# Mutating an antibody Fv against a TonB C-terminal domain-containing protein

The target is a TonB C-terminal domain-containing protein from a Flavobacteriales bacterium: MNKLIITLFLIVPLVGLSQSSEELKFDELFTQLDTMPTYVDGEEALLQFFNENSSMKFIKKKKYGSLVSINFIVSKEGKVYEPKVLVSTTKEKGEEVKRLILLTHWEPGIRKGKKVNVSHNLVVNVE

The starting Fv, with heavy (H:) and light (L:) chains each numbered sequentially: VH: QVQLVQSGAEVKKPGASVKVSCKASGYRFTDYAMHWVRQAPGQGLEWIGKISIVDDLKHFNQKFEDRATLTVDRSTSTVYMELSSLRSEDTAVYYCAKNDYKKRTYWGQGTTVTVSS VL: DIQMTQSPSSLSASVGDRVTITCRTSGNDDDYFAWYQQKPGKAPKLLIYNADSLEDAVPSRFSGSGSGTDYTLTISSLQPEDFATYYCQHGDKYSWTFGGGTKVEIK

Predicted starting complex, target first:
């Protein structure tokens, strides 16, 4: 299930379904991407980046209480905006992941050959 | 593919400063820190310090903390190491180096700095 | 600060010998550990990274092992081009530390 919803003319990610007929205009979103946003060299490189730039330890395997889930916008320029912590066992872990994600630069999402702004979800494990 | 190209050899007098450059290519420059290492003639390898490119955070070997300066020019993908108040014992080959995400290390070609009267 | 003890500081060996070099570190299992070969006038050449991973184009007679505090570089059958100085390296997110080196000489 992919909940990535992109509106090329809006920087704000739109998730979910609107009920109002008139108010729903901005909920019309592209549901298909050619390419999702990616971090260069993938998840392992992102993990190293987090570990190099944080006093917290980021791990590959889930442990009890380690999970942090975060949503953010990857712009067509590859920059991160509006990070929101979705799941975290402590405020400190969530805030640290939020700080770190703002330092990252991504390959943007592609739709019909064009770079687009897209909402992206990431799950990481913090020891 | 990853390349670290350093500036040329330097000859300096005691008390002067030297600034060595390291131009990076073949990877996303801001994603990795740059380290500096030196080796005096007949001696082992000695870590000087590192700079995290993304936010200019620096860590130094305590020995060099008061004399070494690390800076970055992101527009040219270049890191600079400056060592001040040079002494004859600072005569060495100076290297820049970086790790990749697989913990593999890449080295520059080295810059010879000679400090003599 | 990380302490590193590399031993021996030098050794004499003949072509064909099995050579073993050790490093002890005060570091942690999750840290970087690597082995380098260095010939006079040249930059260090990576042999082994991540403790036991062989660098591309490095001959299979080189191997690394160990974890935690004790690490070993082994050359299974010494060749003429292997006479050099060898260094271990530990690294964490803050700093790097090198061993004192082991000079492998012809005898």
């Amino acid at each position: 299930m992919n909940k990535l919803i992109i509106t090329l003319f809006l920087i704000v990610p739109l998730v979910g379904l609107s009920q109002s007929s008139e108010e729903l205009k901005f909920d019309e979103l592209f549901t298909q991407l050619d390419t999702m946003p990616t971090y260069v060299d993938g998840e392992e490189a992102l993990l190293q980046f987090f570990n190099e730039n944080s006093s917290m330890k980021f791990i590959k395997k889930k442990k009890y209480g380690s999970l942090v889930s975060i949503n953010f916008i990857v712009s067509k320029e590859g920059k991160v905006y509006e990070p929101k912590v979705l799941v975290s066992t402590t405020k400190e872990k969530g805030e640290e992941v939020k700080r770190l994600i703002l330092l990252t630069h991504w390959e943007p999402g592609i739709r019909k050959g064009k770079k687009v702004n897209v909402s992206h979800n990431l799950v990481v494990n913090v020891e | 593919q990853v390349q670290l190209v350093q500036s040329g050899a330097e000859v300096k007098k005691p008390g002067a400063s030297v600034k060595v450059s390291c131009k990076a290519s073949g990877y996303r420059f801001t994603d990795y820190a740059m380290h500096w290492v030196r080796q005096a003639p007949g001696q082992g390898l000695e870590w000087i310090g590192k700079i995290s490119i993304v936010d200019d955070l620096k860590h130094f070997n305590q020995k060099f903390e008061d004399r070494a300066t690390l800076t970055v020019d992101r527009s040219t993908s270049t890191v600079y190491m400056e060592l001040s108040s040079l002494r004859s014992e600072d005569t060495a080959v100076y290297y820049c180096a970086k790790n990749d995400y697989k913990k593999r290390t890449y080295w520059g070609q080295g810059t010879t700095v000679t400090v003599s009267s | 600060d990380i302490q590193m003890t590399q031993s021996p500081s030098s050794l004499s060996a003949s072509v064909g010998d099995r050579v073993t070099i050790t490093c002890r570190t005060s570091g942690n299992d999750d840290d970087y550990f690597a082995w380098y070969q260095q010939k006079p006038g040249k930059a260090p050449k990576l042999l082994i990274y991540n403790a036991d991973s062989l660098e591309d184009a490095v001959p299979s007679r080189f191997s690394g092992s160990g974890s935690g505090t004790d690490y070993t570089l082994t050359i299974s059958s010494l060749q003429p081009e292997d006479f050099a100085t060898y260094y271990c390296q530990h690294g964490d997110k803050y700093s790097w530390t090198f061993g004192g080196g082991t000079k492998v000489e012809i005898k």

All structures and binding effects described here come from a structure prediction model, with none measured at the bench.

Round 1. The starting design is the first incumbent, and it receives lysine in place of H:Tyr101 and arginine in place of L:Lys93. The tyrosine rests against the target's Asp41, Glu44 and Ala45, and its backbone hydrogen-bonds to Gln48 (target residues carry no prefix). L:Lys93 lies along Asn51 and bonds to the backbone of Ser54 and Met56. The variant ranks worse and is dropped. The model cannot place it reliably, so its contacts are unknown. Losing the broad aromatic ring is a plausible cost, but either mutation could be responsible.

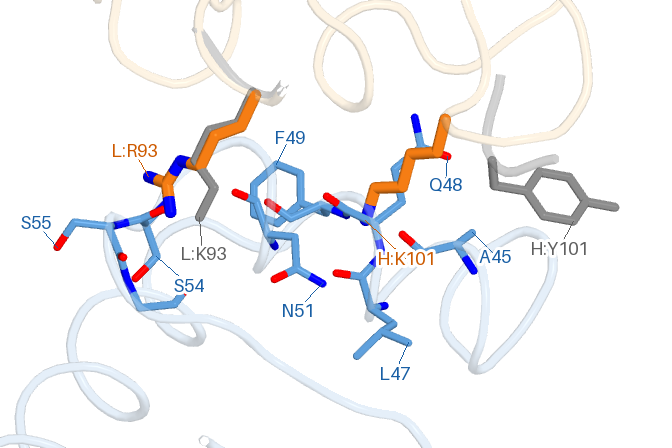
Arginine in place of L:Lys93 and lysine in place of H:Tyr101, overlaid on the earlier pose, with old side chains gray, new ones orange, and target residues including Ala45, Gln48 and Asn51 blue. Each close-up shows one of several predicted models, with close polar atoms joined by dashes; the description keeps to bonds found in a majority of the models.

Round 2. Alanine goes in place of H:Ser52, a CDR-H2 residue that only grazes Asn53. Predicted affinity increases, and the variant becomes the incumbent. The alanine sits against Asn53, H:Asp55 gains packing and a backbone hydrogen bond there, and H:Ala33 settles onto Glu52. Meanwhile, H:Arg28 stops packing against His105 and H:Asp100 loses its backbone bond to Gln48. Removing the hydroxyl probably lets the loop fit more closely around Asn53.

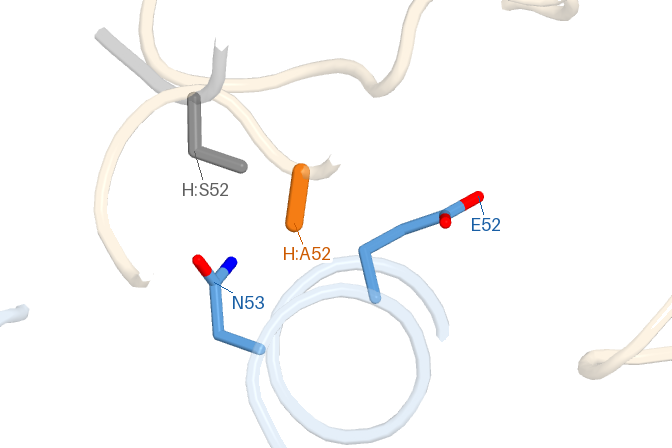
Alanine in place of H:Ser52, beside the target's Glu52 and Asn53.

Round 3. This round puts alanine in place of H:Val54, which leans on Leu103, and arginine in place of H:Asn99, which brushes Gln48. The result is a better predicted binder, and both mutations carry forward. H:Ala54 contacts Phe49, H:Arg99 bonds to Gln48 through its backbone, and H:Arg28 returns to His105. A methyl group may fit this hydrophobic patch more easily than branched valine, though the two mutations' contributions cannot be separated.

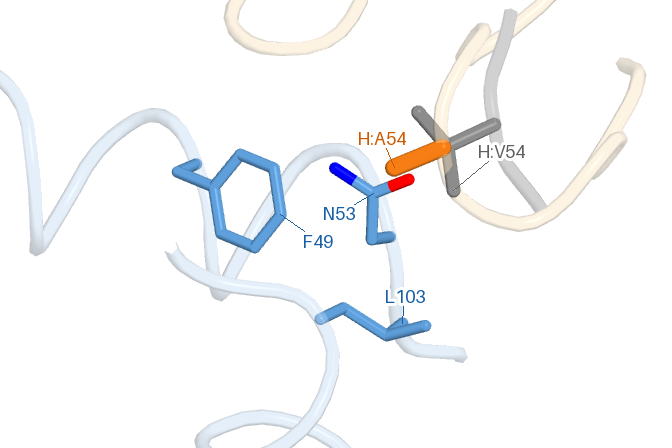
Alanine in place of H:Val54, with the target's Phe49, Asn53 and Leu103.

Round 4. The mutations are histidine in place of H:Asp31 and proline in place of H:Asp55. The first aspartate skims Tyr39, Phe49 and Glu52. The second has packing and a backbone bond with Asn53, plus a salt bridge to the target's Arg99. The variant ranks about the same, so the incumbent stays. Histidine nestles against Tyr39, Val40 and His105, bonding to Tyr39 and the His105 backbone. Proline touches Asn53 and Leu103 but makes neither the backbone bond nor the salt bridge. Elsewhere, H:Arg28 and H:Asp100 gain hydrogen bonds, while H:Tyr32 loses its packing against Gln48 and H:Ala33 lets go of Glu52. The gains and losses may cancel.

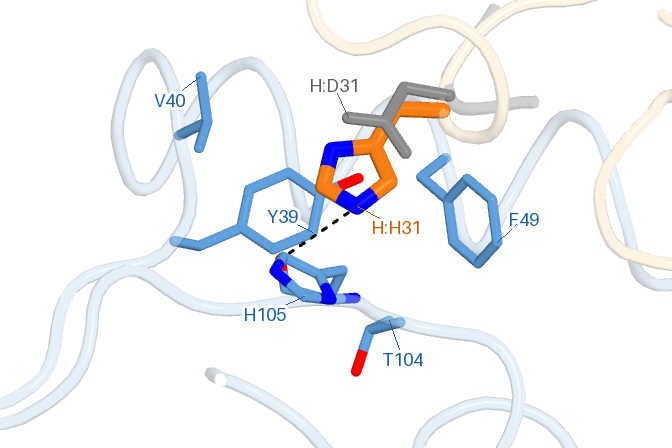
Histidine in place of H:Asp31, near the target's Tyr39, Val40, Phe49 and His105.

Round 5. Alanine is tried in place of H:Thr30, which makes only glancing contact with Phe49. Predicted affinity is essentially unchanged, and the threonine stays. Alanine is just as marginal against Phe49, although H:Asp31 picks up a hydrogen bond to Tyr39. The threonine side chain appears to contribute little.

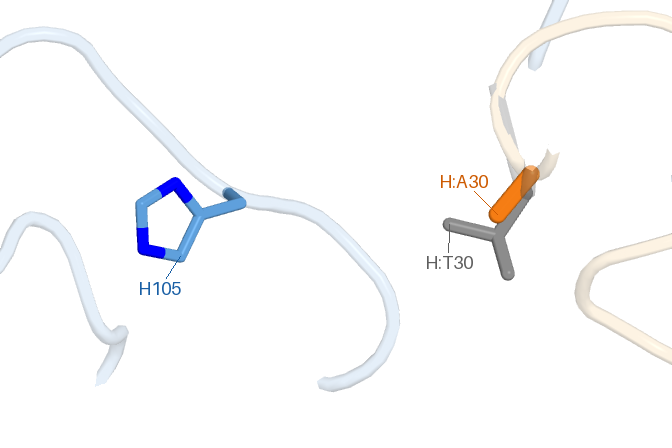
Alanine in place of H:Thr30, with the target's His105.

Round 6. Glutamine goes in place of H:Arg28, which lies against His105, and proline in place of L:Asn28, which has no consistent target contact. This is a poorer predicted binder, and it is set aside. Neither new residue holds on to the target. Losing arginine's long, flat-ended side chain from His105 could explain the drop, but so could proline constraining the CDR-L1 backbone.

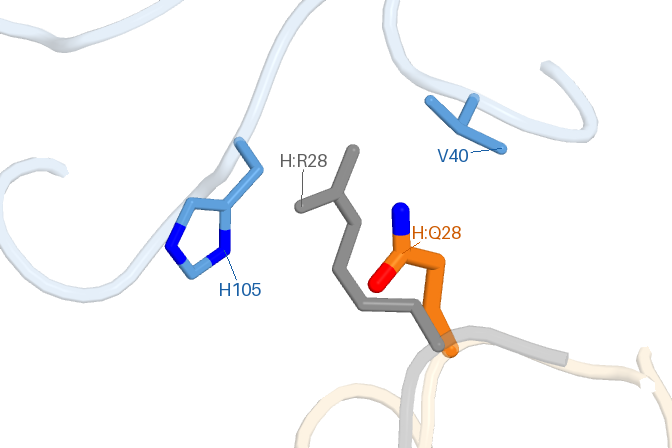
Glutamine in place of H:Arg28, with the target's Val40 and His105.

Round 7. The variant has serine in place of H:Ala33 and leucine in place of L:Tyr94. The alanine touches Glu52 and bonds to it through the backbone, while the tyrosine just reaches Ser55. The ranking hardly moves, and neither mutation is kept. Serine retains the backbone bond and trades the packing for a side-chain hydrogen bond to Glu52. Leucine finds no lasting contact, and H:Asp31 gains a bond to Tyr39. There seems to be room for a hydroxyl at H:33, with no evident reward.

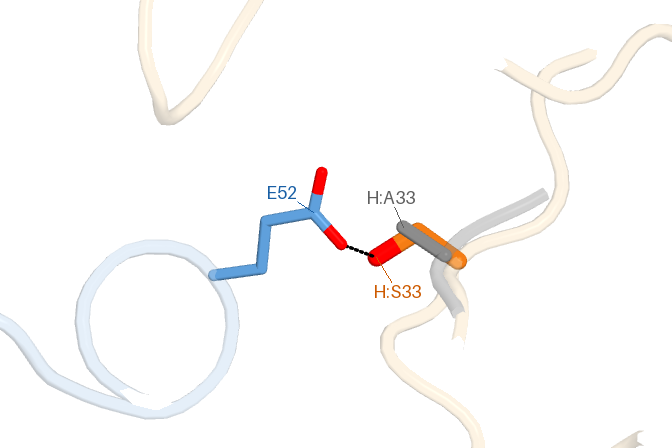
Serine in place of H:Ala33, next to the target's Glu52.

Round 8. Glycine is tried in place of H:Asp56, which has no regular partner on the target. Predicted affinity stays about level, leaving the incumbent as it is. Glycine makes no steady contact either, suggesting that neither the lost charge nor the added flexibility matters much in this setting.

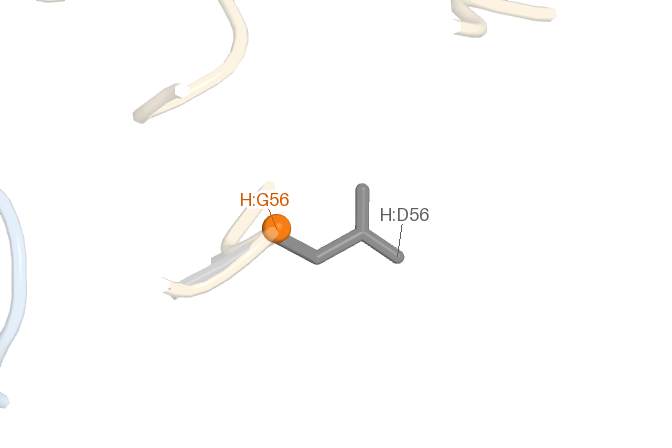
Glycine in place of H:Asp56, with no target residue near enough to draw.

Round 9. Phenylalanine goes in place of H:Ala33, the residue that meets Glu52 through packing and a backbone bond. The variant ranks far worse and is discarded. No dependable pose emerges, so there are no new contacts to inspect. Since alanine and serine both fit here, the likely problem is size: a benzyl group may not fit where the backbone comes so close to the target's helix.

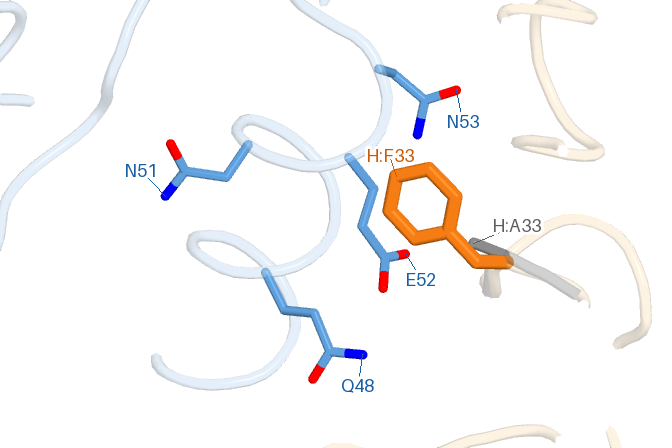
Phenylalanine in place of H:Ala33, overlaid on the earlier pose with the target's Gln48, Asn51, Glu52 and Asn53.

Round 10. This round pairs serine in place of H:Asp55 with glycine in place of H:Asp56. H:Asp55 has packing and a backbone bond with Asn53 and a salt bridge to the target's Arg99, while its neighbour has no stable contact. Predicted affinity increases sharply, making this the incumbent. Serine gives up the salt bridge, keeps both Asn53 contacts and adds a side-chain hydrogen bond to that residue. Glycine remains unengaged. Because the glycine alone changes little in round 8, the serine probably drives the gain, perhaps helped by a more flexible neighbour. Its small, neutral hydroxyl suits an asparagine amide and is cheaper to bury than a carboxylate.

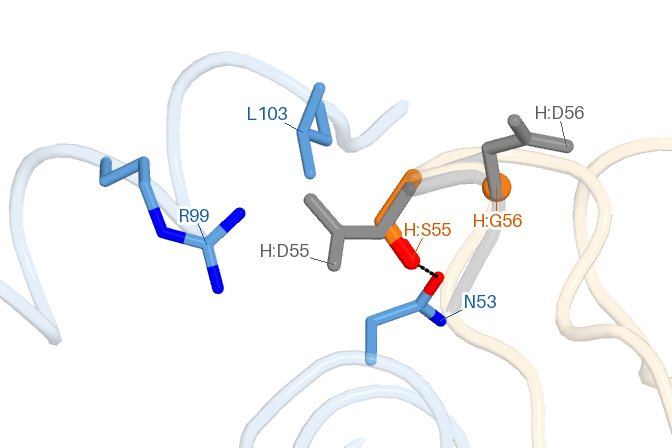
Serine in place of H:Asp55 and glycine in place of H:Asp56, with the target's Asn53, Arg99 and Leu103.

Round 11. Serine is tried in place of L:Asp30, which rests against Lys57 and forms a salt bridge with it. The variant is a comparable predicted binder, and the aspartate stays. Serine has no persistent contact with the target. The salt bridge therefore seems worth little, as is often true of ion pairs that compete with water.

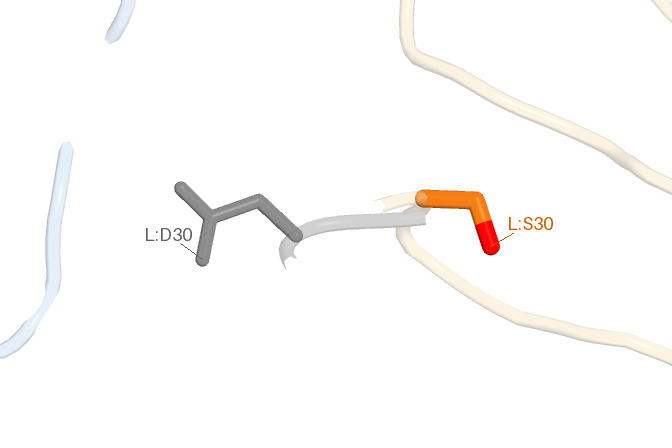
Serine in place of L:Asp30, with the old binder overlaid on the new pose and no target residue close enough to draw.

Round 12. Threonine goes in place of L:Tyr94, which lightly touches Ser55. The variant ranks roughly level with the incumbent and is not adopted. Like leucine in round 7, threonine makes no sustained contact, so the aromatic ring here looks dispensable.

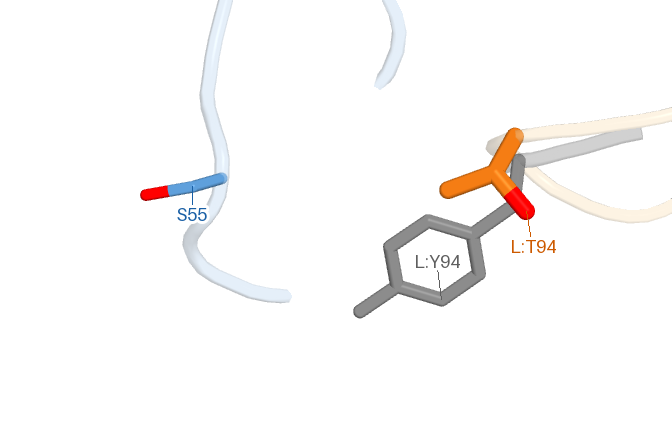
Threonine in place of L:Tyr94, with the target's Ser55.

Round 13. The mutations are asparagine in place of H:Ala54 and tyrosine in place of L:Lys93. The alanine contacts Phe49. The lysine lies against Asn51 and Lys57 and hydrogen-bonds to the backbone of Asn51, Ser54 and Met56. Predicted affinity decreases, and the incumbent holds. Asparagine touches Phe49 and Leu103 and bonds to the Leu103 backbone, while H:Lys50 gains a bond to the Glu52 backbone. Tyrosine spreads over Gln48, Asn51 and Glu52 but makes none of lysine's hydrogen bonds. Their loss may outweigh the new contacts, though placing a polar amide on a hydrophobic patch could also carry a cost.

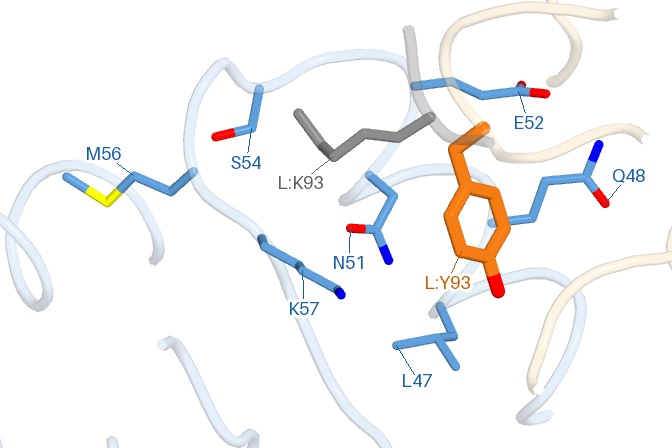
Tyrosine in place of L:Lys93, among the target's Gln48, Asn51, Glu52, Ser54 and Met56.

Round 14. Serine goes in place of L:Asp30, the salt-bridge partner of Lys57, and histidine in place of L:Lys93, which bonds to the backbone of Asn51, Ser54 and Met56. The variant ranks about the same, and the incumbent remains. Serine again loses touch with Lys57. Histidine sits against Asn51 and hydrogen-bonds to it and to the backbone of Ser54, Ser55 and Met56. With the serine neutral on its own in round 11, histidine appears to be a fair substitute for lysine, probably because it also engages the loop's backbone.

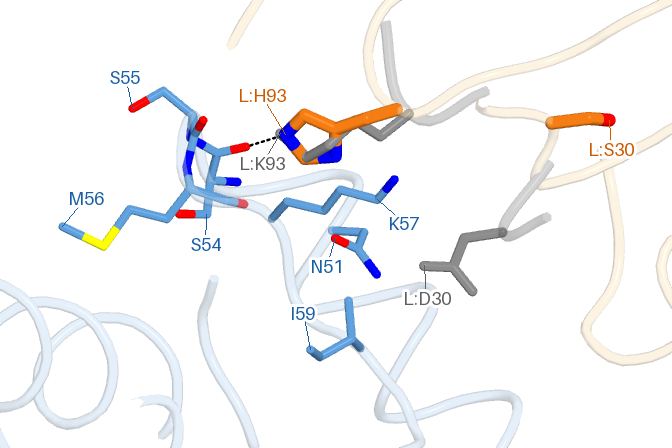
Histidine in place of L:Lys93 and serine in place of L:Asp30, with the target's Asn51, Ser54, Ser55, Met56 and Lys57.

The best design overall is the round 10 incumbent, which ranks far better than the start. It carries alanine in place of both H:Ser52 and H:Val54, serine in place of H:Asp55, glycine in place of H:Asp56 and arginine in place of H:Asn99. Its interface is modelled with confidence.

Its sequence is: VH: QVQLVQSGAEVKKPGASVKVSCKASGYRFTDYAMHWVRQAPGQGLEWIGKIAIASGLKHFNQKFEDRATLTVDRSTSTVYMELSSLRSEDTAVYYCAKRDYKKRTYWGQGTTVTVSS VL: DIQMTQSPSSLSASVGDRVTITCRTSGNDDDYFAWYQQKPGKAPKLLIYNADSLEDAVPSRFSGSGSGTDYTLTISSLQPEDFATYYCQHGDKYSWTFGGGTKVEIK

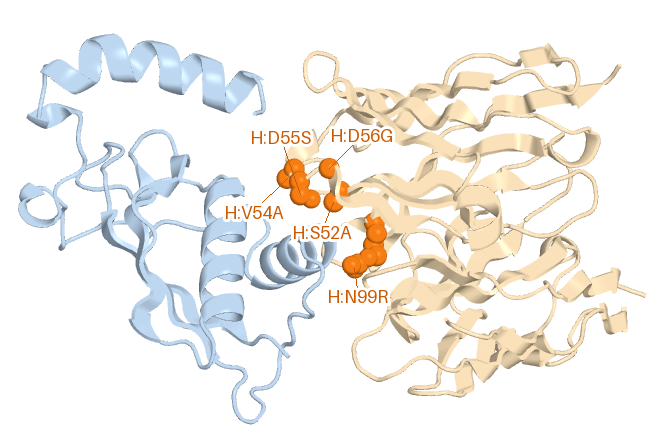
The whole final complex, with the target pale blue, the binder pale orange and side chains that differ from the start as orange spheres.

Against this target, the predictions favor small side chains that bring the heavy-chain loops close to the helical stretch from Gln48 to Asn53. Alanine at H:52 fits against Glu52 and Asn53. Serine at H:55, tested alongside glycine at H:56, holds Asn53 through both backbone and side chain. H:33 bonds to Glu52 through its backbone and accepts alanine or serine. Alanine at H:54 meets Phe49 and arginine at H:99 makes a backbone bond to Gln48, though these two are favored only as a pair.

Larger residues surround that center. H:Tyr101 covers Asp41 and Ala45, H:Tyr32 engages Asp41 and Gln48, H:Leu57 lies on Asn53 and Ser54, and H:Arg28 rests on His105. At L:93, the predictions favor a side chain that can hydrogen-bond to the target's backbone around Ser54 to Met56, as lysine and histidine do. The substitutions tried at H:30, L:30 and L:94 make little difference.

The clearest thing to avoid is a bulky ring at H:33. Predicted affinity also decreases with three pairs: lysine at H:101 with arginine at L:93, glutamine at H:28 with proline at L:28, and asparagine at H:54 with tyrosine at L:93. Neither salt bridge, to the target's Lys57 or Arg99, appears necessary, and the predictions instead reward a close, hydrogen-bonded fit around Asn53.